# Reading a Charged Helical Surface: An Antibody Fv against a DUF4375 Domain-Containing Protein

How does an antibody hold a surface where acids and bases sit side by side? The target is a bacterial DUF4375 domain-containing protein. At the site studied here, mostly helical, the acids D71, E94, D104 and E115 lie among the bases K100 and R101, with small or greasy patches at A93, I107 and L109. A side chain that suits one neighbor may offend the next.

Target sequence: MATTEERDIFNNEYVQIYTNGSGNIVLLFQNEVEKTLAIGEQMNEINEEAYMNGYNWDAFFNYYLEENAPDILESMESDPEAGSYAAYFEDTAENEQKAKRFADIIISLIENEEEIYKILREKGDEIEWD

The binder is an antibody Fv. Its residues carry the prefix H: (heavy chain) or L: (light chain); residues without a prefix belong to the target. Numbering simply runs along each chain as shown.

Starting design: VH: EVQLVESGGGLIQPGGSLRLSCVVSGFNIILNIMSWIRQAPGKGLEWVSVIYASGLTFYADSVKGRFTISRDSSQNTLYLQMNSLRAEDTAVYYCARDLPGLDAWGQGTLVTVSS VL: DIQMTQSPSPLSASVGDRVTITCQASQDIGNLLNWYQQKPGKAPKLLIHDASTLQAGVPSRFSGSGSGTDFTFTISSLQPEDIATYYCQQDFIEDLTFGGGTKVEIK

Here is the predicted structure of the unmutated complex.
Amino acid sequence: MATTEERDIFNNEYVQIYTNGSGNIVLLFQNEVEKTLAIGEQMNEINEEAYMNGYNWDAFFNYYLEENAPDILESMESDPEAGSYAAYFEDTAENEQKAKRFADIIISLIENEEEIYKILREKGDEIEWD
Amino acid sequence: EVQLVESGGGLIQPGGSLRLSCVVSGFNIILNIMSWIRQAPGKGLEWVSVIYASGLTFYADSVKGRFTISRDSSQNTLYLQMNSLRAEDTAVYYCARDLPGLDAWGQGTLVTVSS
Amino acid sequence: DIQMTQSPSPLSASVGDRVTITCQASQDIGNLLNWYQQKPGKAPKLLIHDASTLQAGVPSRFSGSGSGTDFTFTISSLQPEDIATYYCQQDFIEDLTFGGGTKVEIK
């Protein structure tokens, strides 16, 4: 009898990807660590609607993915809360790669936060915050 | 318009070093996955190295420890530092973007390693 | 590393023939397989990604199918401009390995 096993796919200080044994790949974004909190504070200085809780990060990521990687967006379901952000994918080889691509995007943005600030200055009013 | 232009190839003796450059326009390299692929004369395509948008890097076993992929966001340029070159490294080297699939390629730059 | 085995290599066919190239992966890669065309003296060109999705501007005579370990690339009616070498490439793990290539020639 084969059993579905939990496995860690990716782990970084900002993003984790794992399976929970129930057929889902889960991506967790750490929106409340020192670096992401600091970025969120700067984003809020740029745009007063960007309070940058989990719902606001969801809005930002949806905007970014729509513009830059709509195939990832089509394959995921986000589950934001005030204090957290999660994205869920069906556990397939294709979706494992999409989750890894999304994690790669997140890490790049966090490590190059001026790109985030540029988006907010130029397009922040087009983002549906909350 | 997306363009990738490789440079820095040439003739070098075994054990030597070269640095290849790939100047990119039409997209931001730090937000994209970039690879080097090589093709020895009359042979097939061989993946060499990748740098992910996050900065994570991976290498083919044949080049690990000798080659280093890197990038400079201010110049929108990808690099391949090649050290301890061997005759089997002789190839045309291409840079390419992965999105999904290697959807944009440069024209290549020839590296010849010969005594 | 994932080994990618292409066949046949080489392949000769007449204009108008249906051409089929196969690619086998050494492990299950889902649909994460790409196909490239390379004409002499040129850089490769992506034709198909994710097993079956055609790139924009690629003629409809080109198609791909398969999942898991067995993949097929088809030219429904070979044209003279399709003389090229075709490569499969796995996109499942970071080591983006290519198949050995299939040189397609006109009889």

Structures and binding outcomes alike are computed here, not measured. The starting design is the first template. A candidate predicted to bind better becomes the new template; otherwise the template stands.

1. In the template, H:N28 in CDR-H1 hydrogen-bonds to E115. H:S54 in CDR-H2 hydrogen-bonds to D104 through both backbone and side chain, and rests against D104 and I107. What happens to binding if we go with H:N28D/H:S54K? It is predicted to get much weaker, so the template stands. The model settles on no reliable placement, leaving no new contacts to read. Lysine's opposite charge to D104 does not rescue the candidate; its bulk, far greater than serine's, may be the trouble.

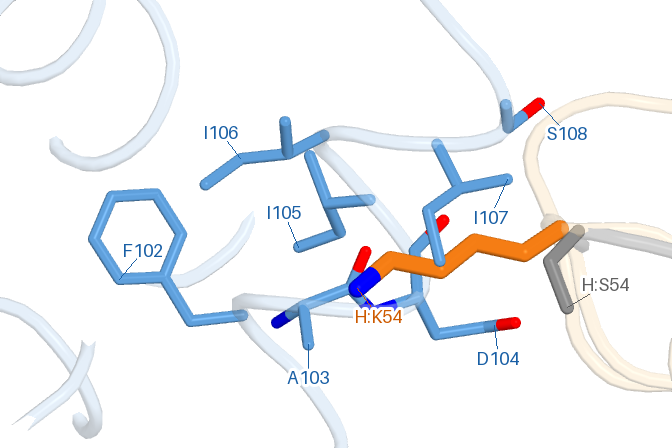
Close-up of H:S54K laid onto the earlier design's pose, near target residues D104, I107 and S108, with the old side chain gray, the new one orange and the target's residues blue. Each close-up shows one of several predicted models, with close polar atoms joined by dashes; the discussion ignores those that don't recur across predictions.

2. H:A53, next door in CDR-H2, makes backbone hydrogen bonds to D104 and S108, beside the H:S54 contacts just described. Statement: H:A53Y/H:S54V would impair recognition of the target. True? True, and the predicted loss is large; the template is kept. Again no trustworthy pose emerges. Both replacements are bulkier than the originals, and valine also gives up serine's polar group, so crowding and lost polarity are both plausible causes.

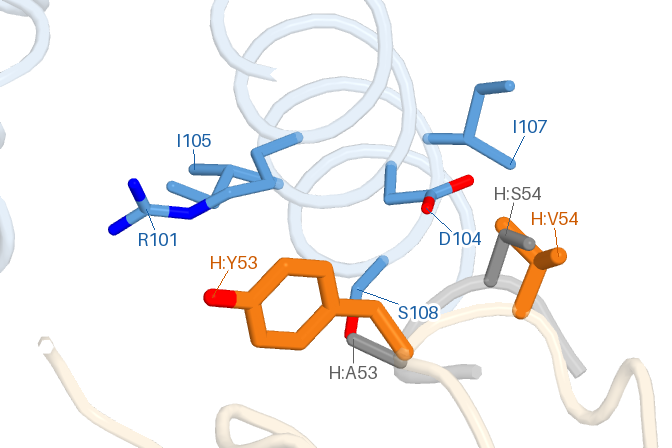
Close-up of H:A53Y and H:S54V near target residues R101, D104, I107 and S108.

3. Here H:S54 changes together with H:L56, a CDR-H2 residue with no steady contact to the target. Compare the H:S54R/H:L56F variant with the template: which binds the target more tightly? The template, by a wide predicted margin, and it remains in place. The candidate has no dependable pose. Arginine, like lysine, could in principle attract D104, yet it too is much larger than serine, which may outweigh the charge. The share due to phenylalanine cannot be separated.

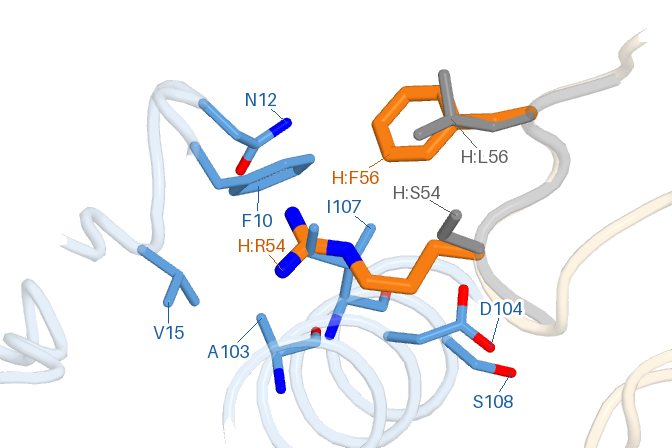
Close-up of H:S54R and H:L56F laid onto the earlier design's pose, near target residues F10, D104, I107 and S108.

4. H:A53 still offers its backbone to D104 and S108, while H:L99 in CDR-H3 has no steady contact. Would you expect H:A53G/H:L99N to loosen this binder's hold on the target? No, it is predicted to tighten it, and the candidate becomes the template. H:G53 keeps its backbone hydrogen bond to D104 but not the one to S108, and H:N99 only grazes N68 and R101. Nearby, H:L31 now rests against S108, while H:I30 loses its backbone bond there. Glycine's small size may ease the fit, though the two replacements are not tested apart.

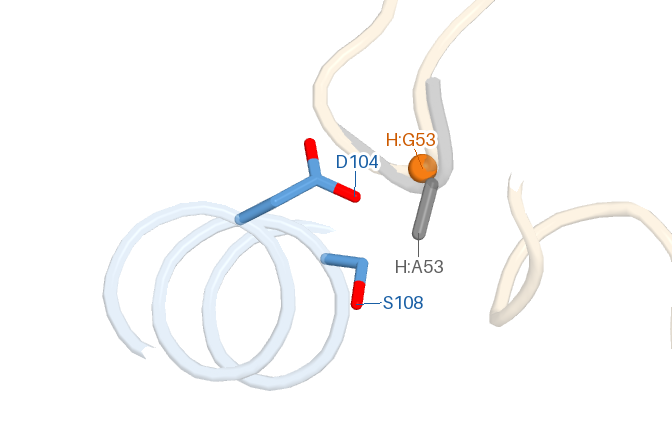
Close-up of H:A53G near target residues D104 and S108.

5. H:N28 hydrogen-bonds to E115; L:D50 in CDR-L2 touches nothing steadily. What is the expected affinity change for the H:N28E/L:D50Q variant? None to speak of, and the template stays. H:E28 rests against E115 despite the matching negative charge, and L:Q50 makes only slight contact with D71 and K98. An acid facing an acid should be unfavorable, but any such cost is either small or offset here.

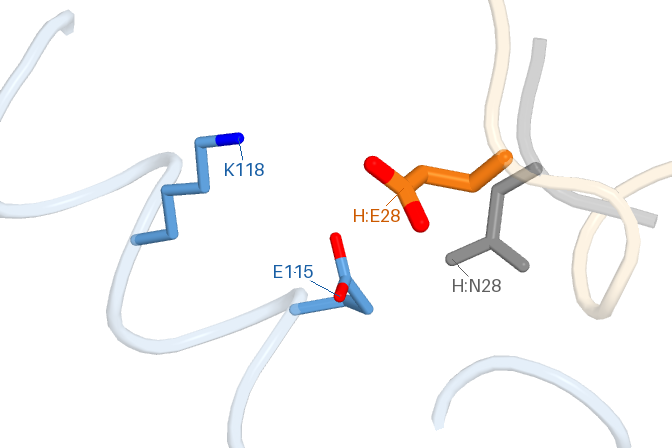
Close-up of H:N28E near target residues E115 and K118.

6. H:L31 in CDR-H1 rests against S108 and E115, and H:Y52 in CDR-H2 lies against D104. What happens to binding if we go with H:L31Y/H:Y52N? A large loss is predicted, and the template is unchanged. No pose is reliable enough to show the cause. One possibility is that asparagine is too small to replace tyrosine's broad contact with D104, but the change at H:L31 may matter as much.

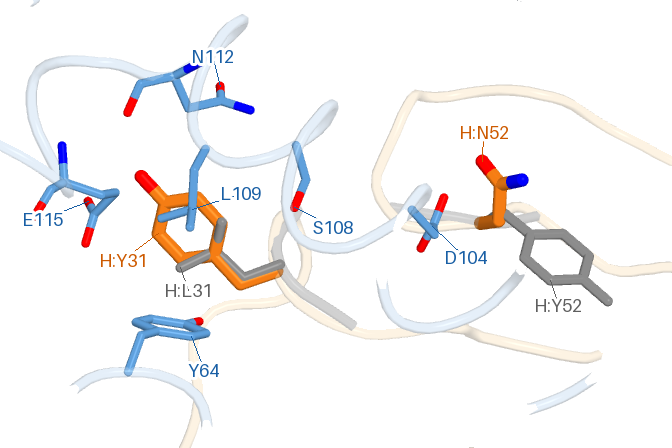
Close-up of H:L31Y and H:Y52N laid onto the earlier design's pose, near target residues D104, S108, L109 and E115.

7. H:Y52 lies against D104, while L:N31 in CDR-L1 rests against E94 and hydrogen-bonds to it. Statement: H:Y52R/L:N31K would impair recognition of the target. True? Not true; predicted recognition stays steady, and the template is not replaced. H:R52 forms a salt bridge with D104, and L:K31 keeps to E94 with a backbone hydrogen bond. Meanwhile H:G53 loses its backbone bond to D104 and H:L31 its contact with E115. The new charge pairing may simply be paid for by these losses.

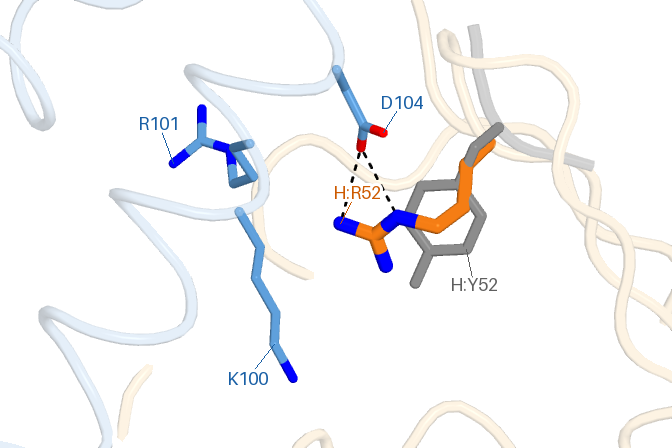
Close-up of H:Y52R near target residues K100, R101 and D104.

8. H:S54 keeps its hydrogen bonds to D104 and rests against I107; L:D50 still has no steady contact. Compare the H:S54T/L:D50K variant with the template: which binds the target more tightly? The template does, by a large predicted margin, and it carries on. The candidate's pose is not dependable. Threonine retains a hydroxyl but is bulkier than serine, so polarity alone does not seem to be enough at this position, although L:D50K may share the blame.

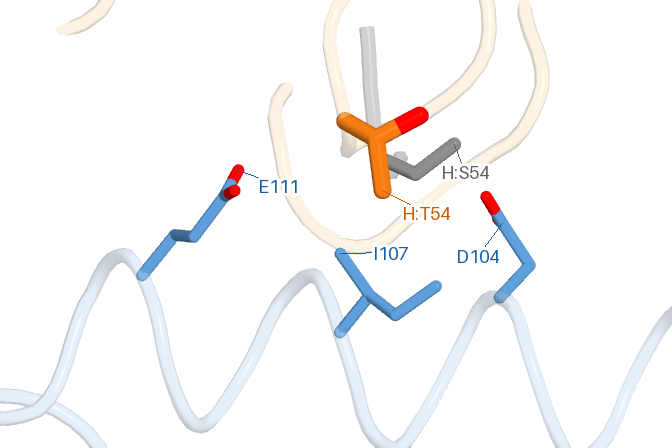
Close-up of H:S54T laid onto the earlier design's pose, near target residues D104, I107 and E111.

9. Alongside H:S54, this candidate alters L:F92 in CDR-L3, which rests against A93 and makes a backbone hydrogen bond to Q97. Would you expect H:S54Y/L:F92W to loosen this binder's hold on the target? Yes, the prediction is that it loosens greatly, and the template remains. There is no credible pose to inspect. Both replacements add bulk, at two different contact points, and either could disturb the fit.

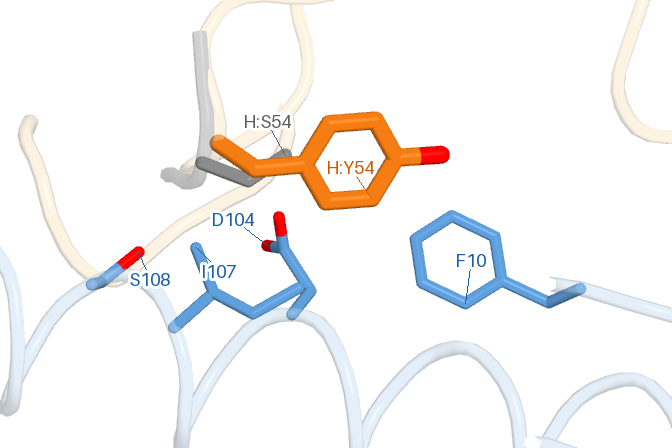
Close-up of H:S54Y near target residues F10, D104, I107 and S108.

10. H:I33 in CDR-H1 makes slight contact with R101 and D104, and H:S54 is bonded to D104 as before. What is the expected affinity change for the H:I33P/H:S54T variant? A large decrease, so the template holds its place. Once more the model finds no firm placement. Proline is rigid and may disturb its loop, but threonine is also present, so neither is singled out.

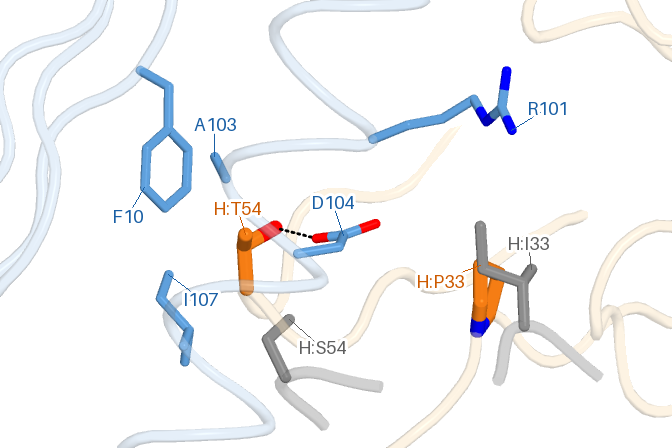
Close-up of H:S54T and H:I33P near target residues F10, R101, D104 and I107.

11. H:Y52 lies against D104, and H:L56 has no steady contact. What happens to binding if we go with H:Y52R/H:L56F? It is predicted to weaken, and the template stands. H:R52 again forms a salt bridge with D104, and H:F56 reaches F10, an aromatic pairing that looks attractive. Yet H:G53 loses its backbone bond to D104, H:L31 leaves E115 and L:L32 leaves E94. The added contacts apparently do not repay those lost.

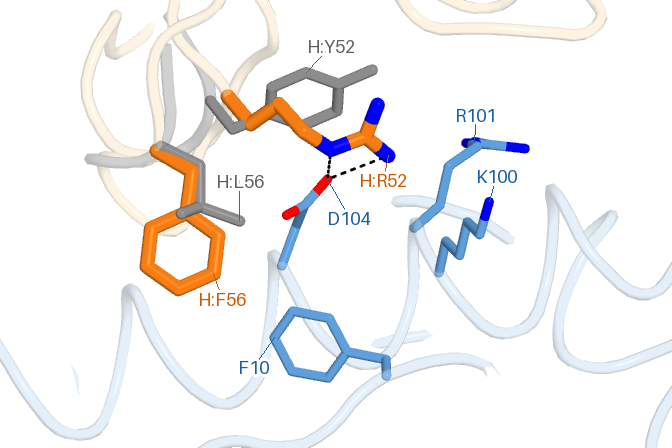
Close-up of H:Y52R and H:L56F near target residues F10, K100, R101 and D104.

12. L:L32 in CDR-L1 rests against A93, E94 and Q97, while L:D91 in CDR-L3 grazes Q97. Statement: L:L32K/L:D91W would impair recognition of the target. True? True, with a large predicted loss; the template is retained. No pose is secure. Lysine could attract E94 but gives up the greasy surface that leucine offers A93, and tryptophan is far larger than aspartate. Either may be responsible.

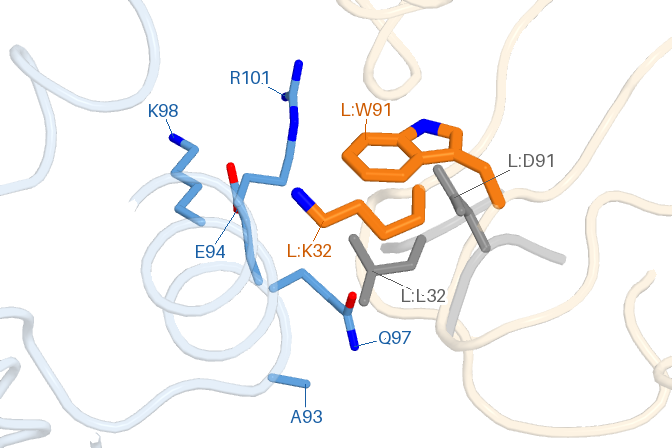
Close-up of L:L32K and L:D91W near target residues A93, E94, Q97 and R101.

13. H:G53 makes its backbone hydrogen bond to D104, and H:P100 in CDR-H3 lightly touches D71 and R101. Compare the H:G53N/H:P100E variant with the template: which binds the target more tightly? The template, by a large predicted margin, and it is kept. H:N53 actually has backbone bonds to both D104 and S108, but H:E100 sits against D71, acid to acid, and H:L31 no longer reaches S108. Charge repulsion at D71 is a likely contributor.

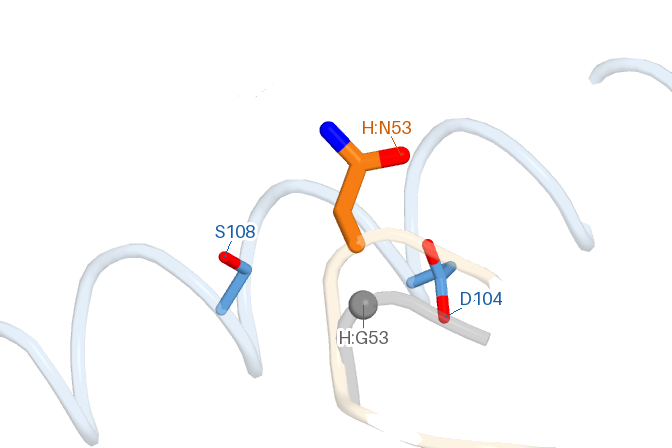
Close-up of H:G53N near target residues D104 and S108.

14. H:D98 in CDR-H3 forms a salt bridge with R101; L:F92 rests against A93, with a backbone hydrogen bond to Q97. Would you expect H:D98L/L:F92Y to loosen this binder's hold on the target? No, it is predicted to tighten it, and the candidate becomes the template. H:L98 finds no steady partner, and L:Y92 keeps A93 but not the bond to Q97. H:P100 now rests against R101. The contacts do not fully explain a gain that comes despite a lost salt bridge.

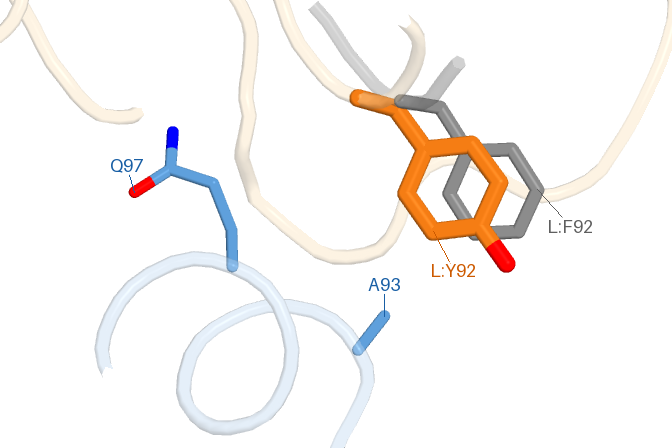
Close-up of L:F92Y near target residues A93 and Q97.

15. H:N28 hydrogen-bonds to E115, and H:Y52 lies against D104. What is the expected affinity change for the H:N28T/H:Y52H variant? An increase, so this candidate becomes the template. H:T28 merely brushes E115, while H:H52, a smaller ring, still rests against D104. On the light chain, L:Y92 moves from A93 to Q97, and L:I93 gains a backbone hydrogen bond to Q97 and contact with K100. These light-chain contacts may help, though how heavy-chain replacements bring them about is unclear.

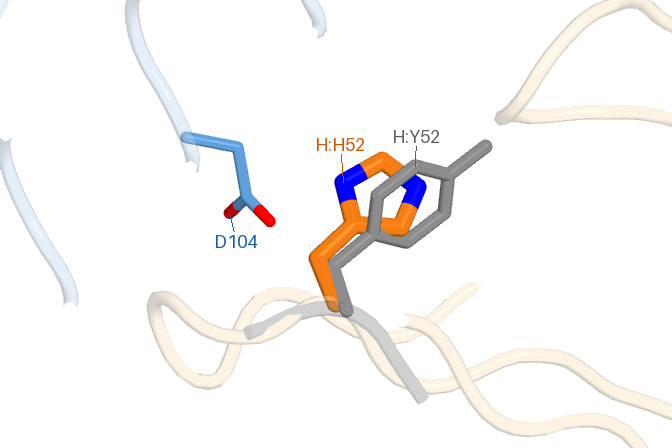
Close-up of H:Y52H near target residue D104.

16. H:H52 rests against D104, and H:P100 against D71 and R101. What happens to binding if we go with H:H52Y/H:P100G? It is predicted to weaken, and the template stands. H:Y52 still covers D104, but H:G100 only skims R101. L:Y92 and L:I93 lose their contacts with Q97 and K100, although H:T28 now rests against E115 and L:D91 hydrogen-bonds to Q97. Glycine has no side chain to replace proline's contact, a probable part of the loss.

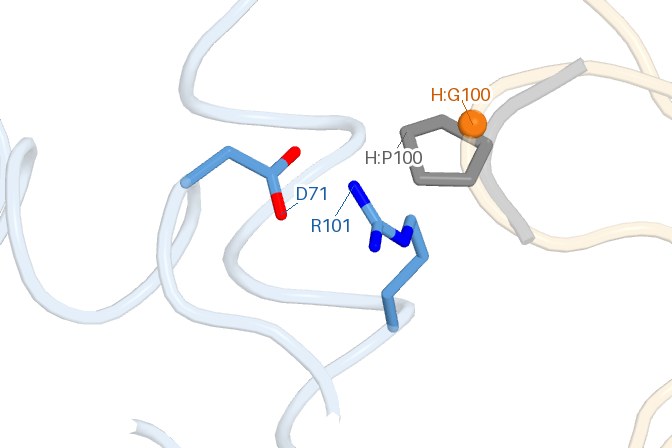
Close-up of H:P100G near target residues D71 and R101.

17. H:G53 makes its backbone hydrogen bond to D104, while L:D50 sits near D71, like charge to like. Statement: H:G53E/L:D50I would impair recognition of the target. True? True, the predicted impairment is large, and the template is kept. H:E53 gains a salt bridge with R101 but also lies close to the acidic D104. H:S54 loses its backbone bond to D104, and H:L31 its contact with S108. L:I50 has no steady partner. Repulsion from D104 may outweigh the attraction to R101.

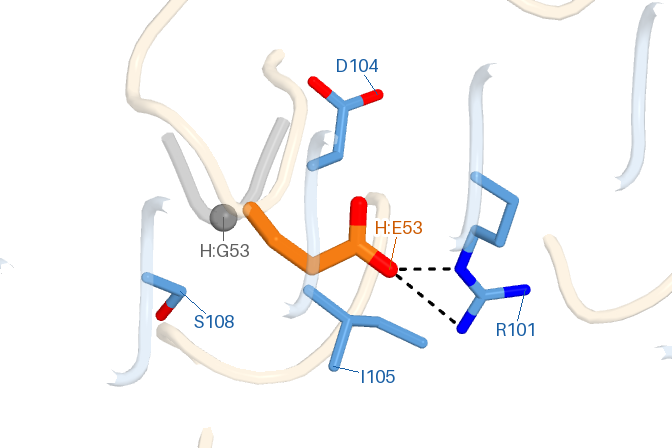
Close-up of H:G53E near target residues R101, D104, I105 and S108.

The best design is therefore the template set by H:N28T/H:Y52H. It also carries H:A53G, H:L99N, H:D98L and L:F92Y, and is predicted to bind far better than the starting design.

Final design: VH: EVQLVESGGGLIQPGGSLRLSCVVSGFTIILNIMSWIRQAPGKGLEWVSVIHGSGLTFYADSVKGRFTISRDSSQNTLYLQMNSLRAEDTAVYYCARLNPGLDAWGQGTLVTVSS VL: DIQMTQSPSPLSASVGDRVTITCQASQDIGNLLNWYQQKPGKAPKLLIHDASTLQAGVPSRFSGSGSGTDFTFTISSLQPEDIATYYCQQDYIEDLTFGGGTKVEIK

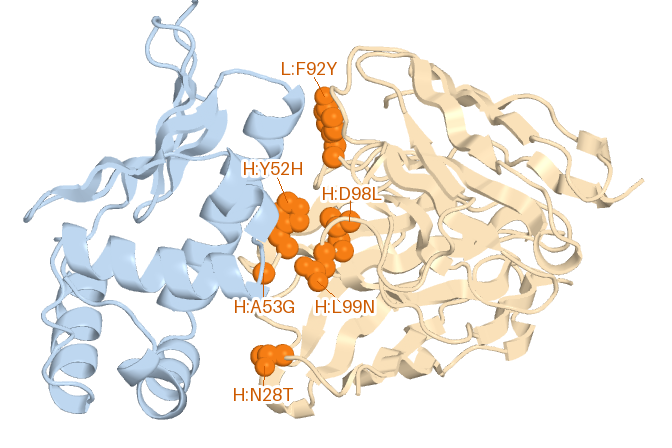
The whole final complex, with the target pale blue, the binder pale orange and the side chains that differ from the start shown as orange spheres.

What does this target want from a binder? The predictions favor a compact CDR-H2 against D104. Position H:54 should stay serine: lysine, arginine, valine, threonine and tyrosine all coincide with large losses, always beside a second replacement. At H:53, glycine appears in an improved design, whereas tyrosine, asparagine and glutamate appear in poor ones. At H:52, histidine is favored in combination; arginine's salt bridge with D104 brings no predicted gain in either pairing.

Around this center, H:L31 supplies a greasy contact to S108, L109 and E115, and H:P100 covers D71 and R101, where glycine and glutamate both accompany losses. On the light chain, L:L32 rests against E94 and Q97, L:Y92 meets Q97, and L:I93 reaches Q97, K100 and R101. L:E94 pairs with K100, a sensible use of opposite charge. H:28 seems more tolerant, since threonine and even glutamate are accepted in some combinations.

The predictions advise against adding bulk at H:53 or H:54, placing new acids near D71 or D104, and pursuing a salt bridge at the expense of neighboring contacts. Because replacements were always made in pairs, these remain leanings for single positions, not proofs.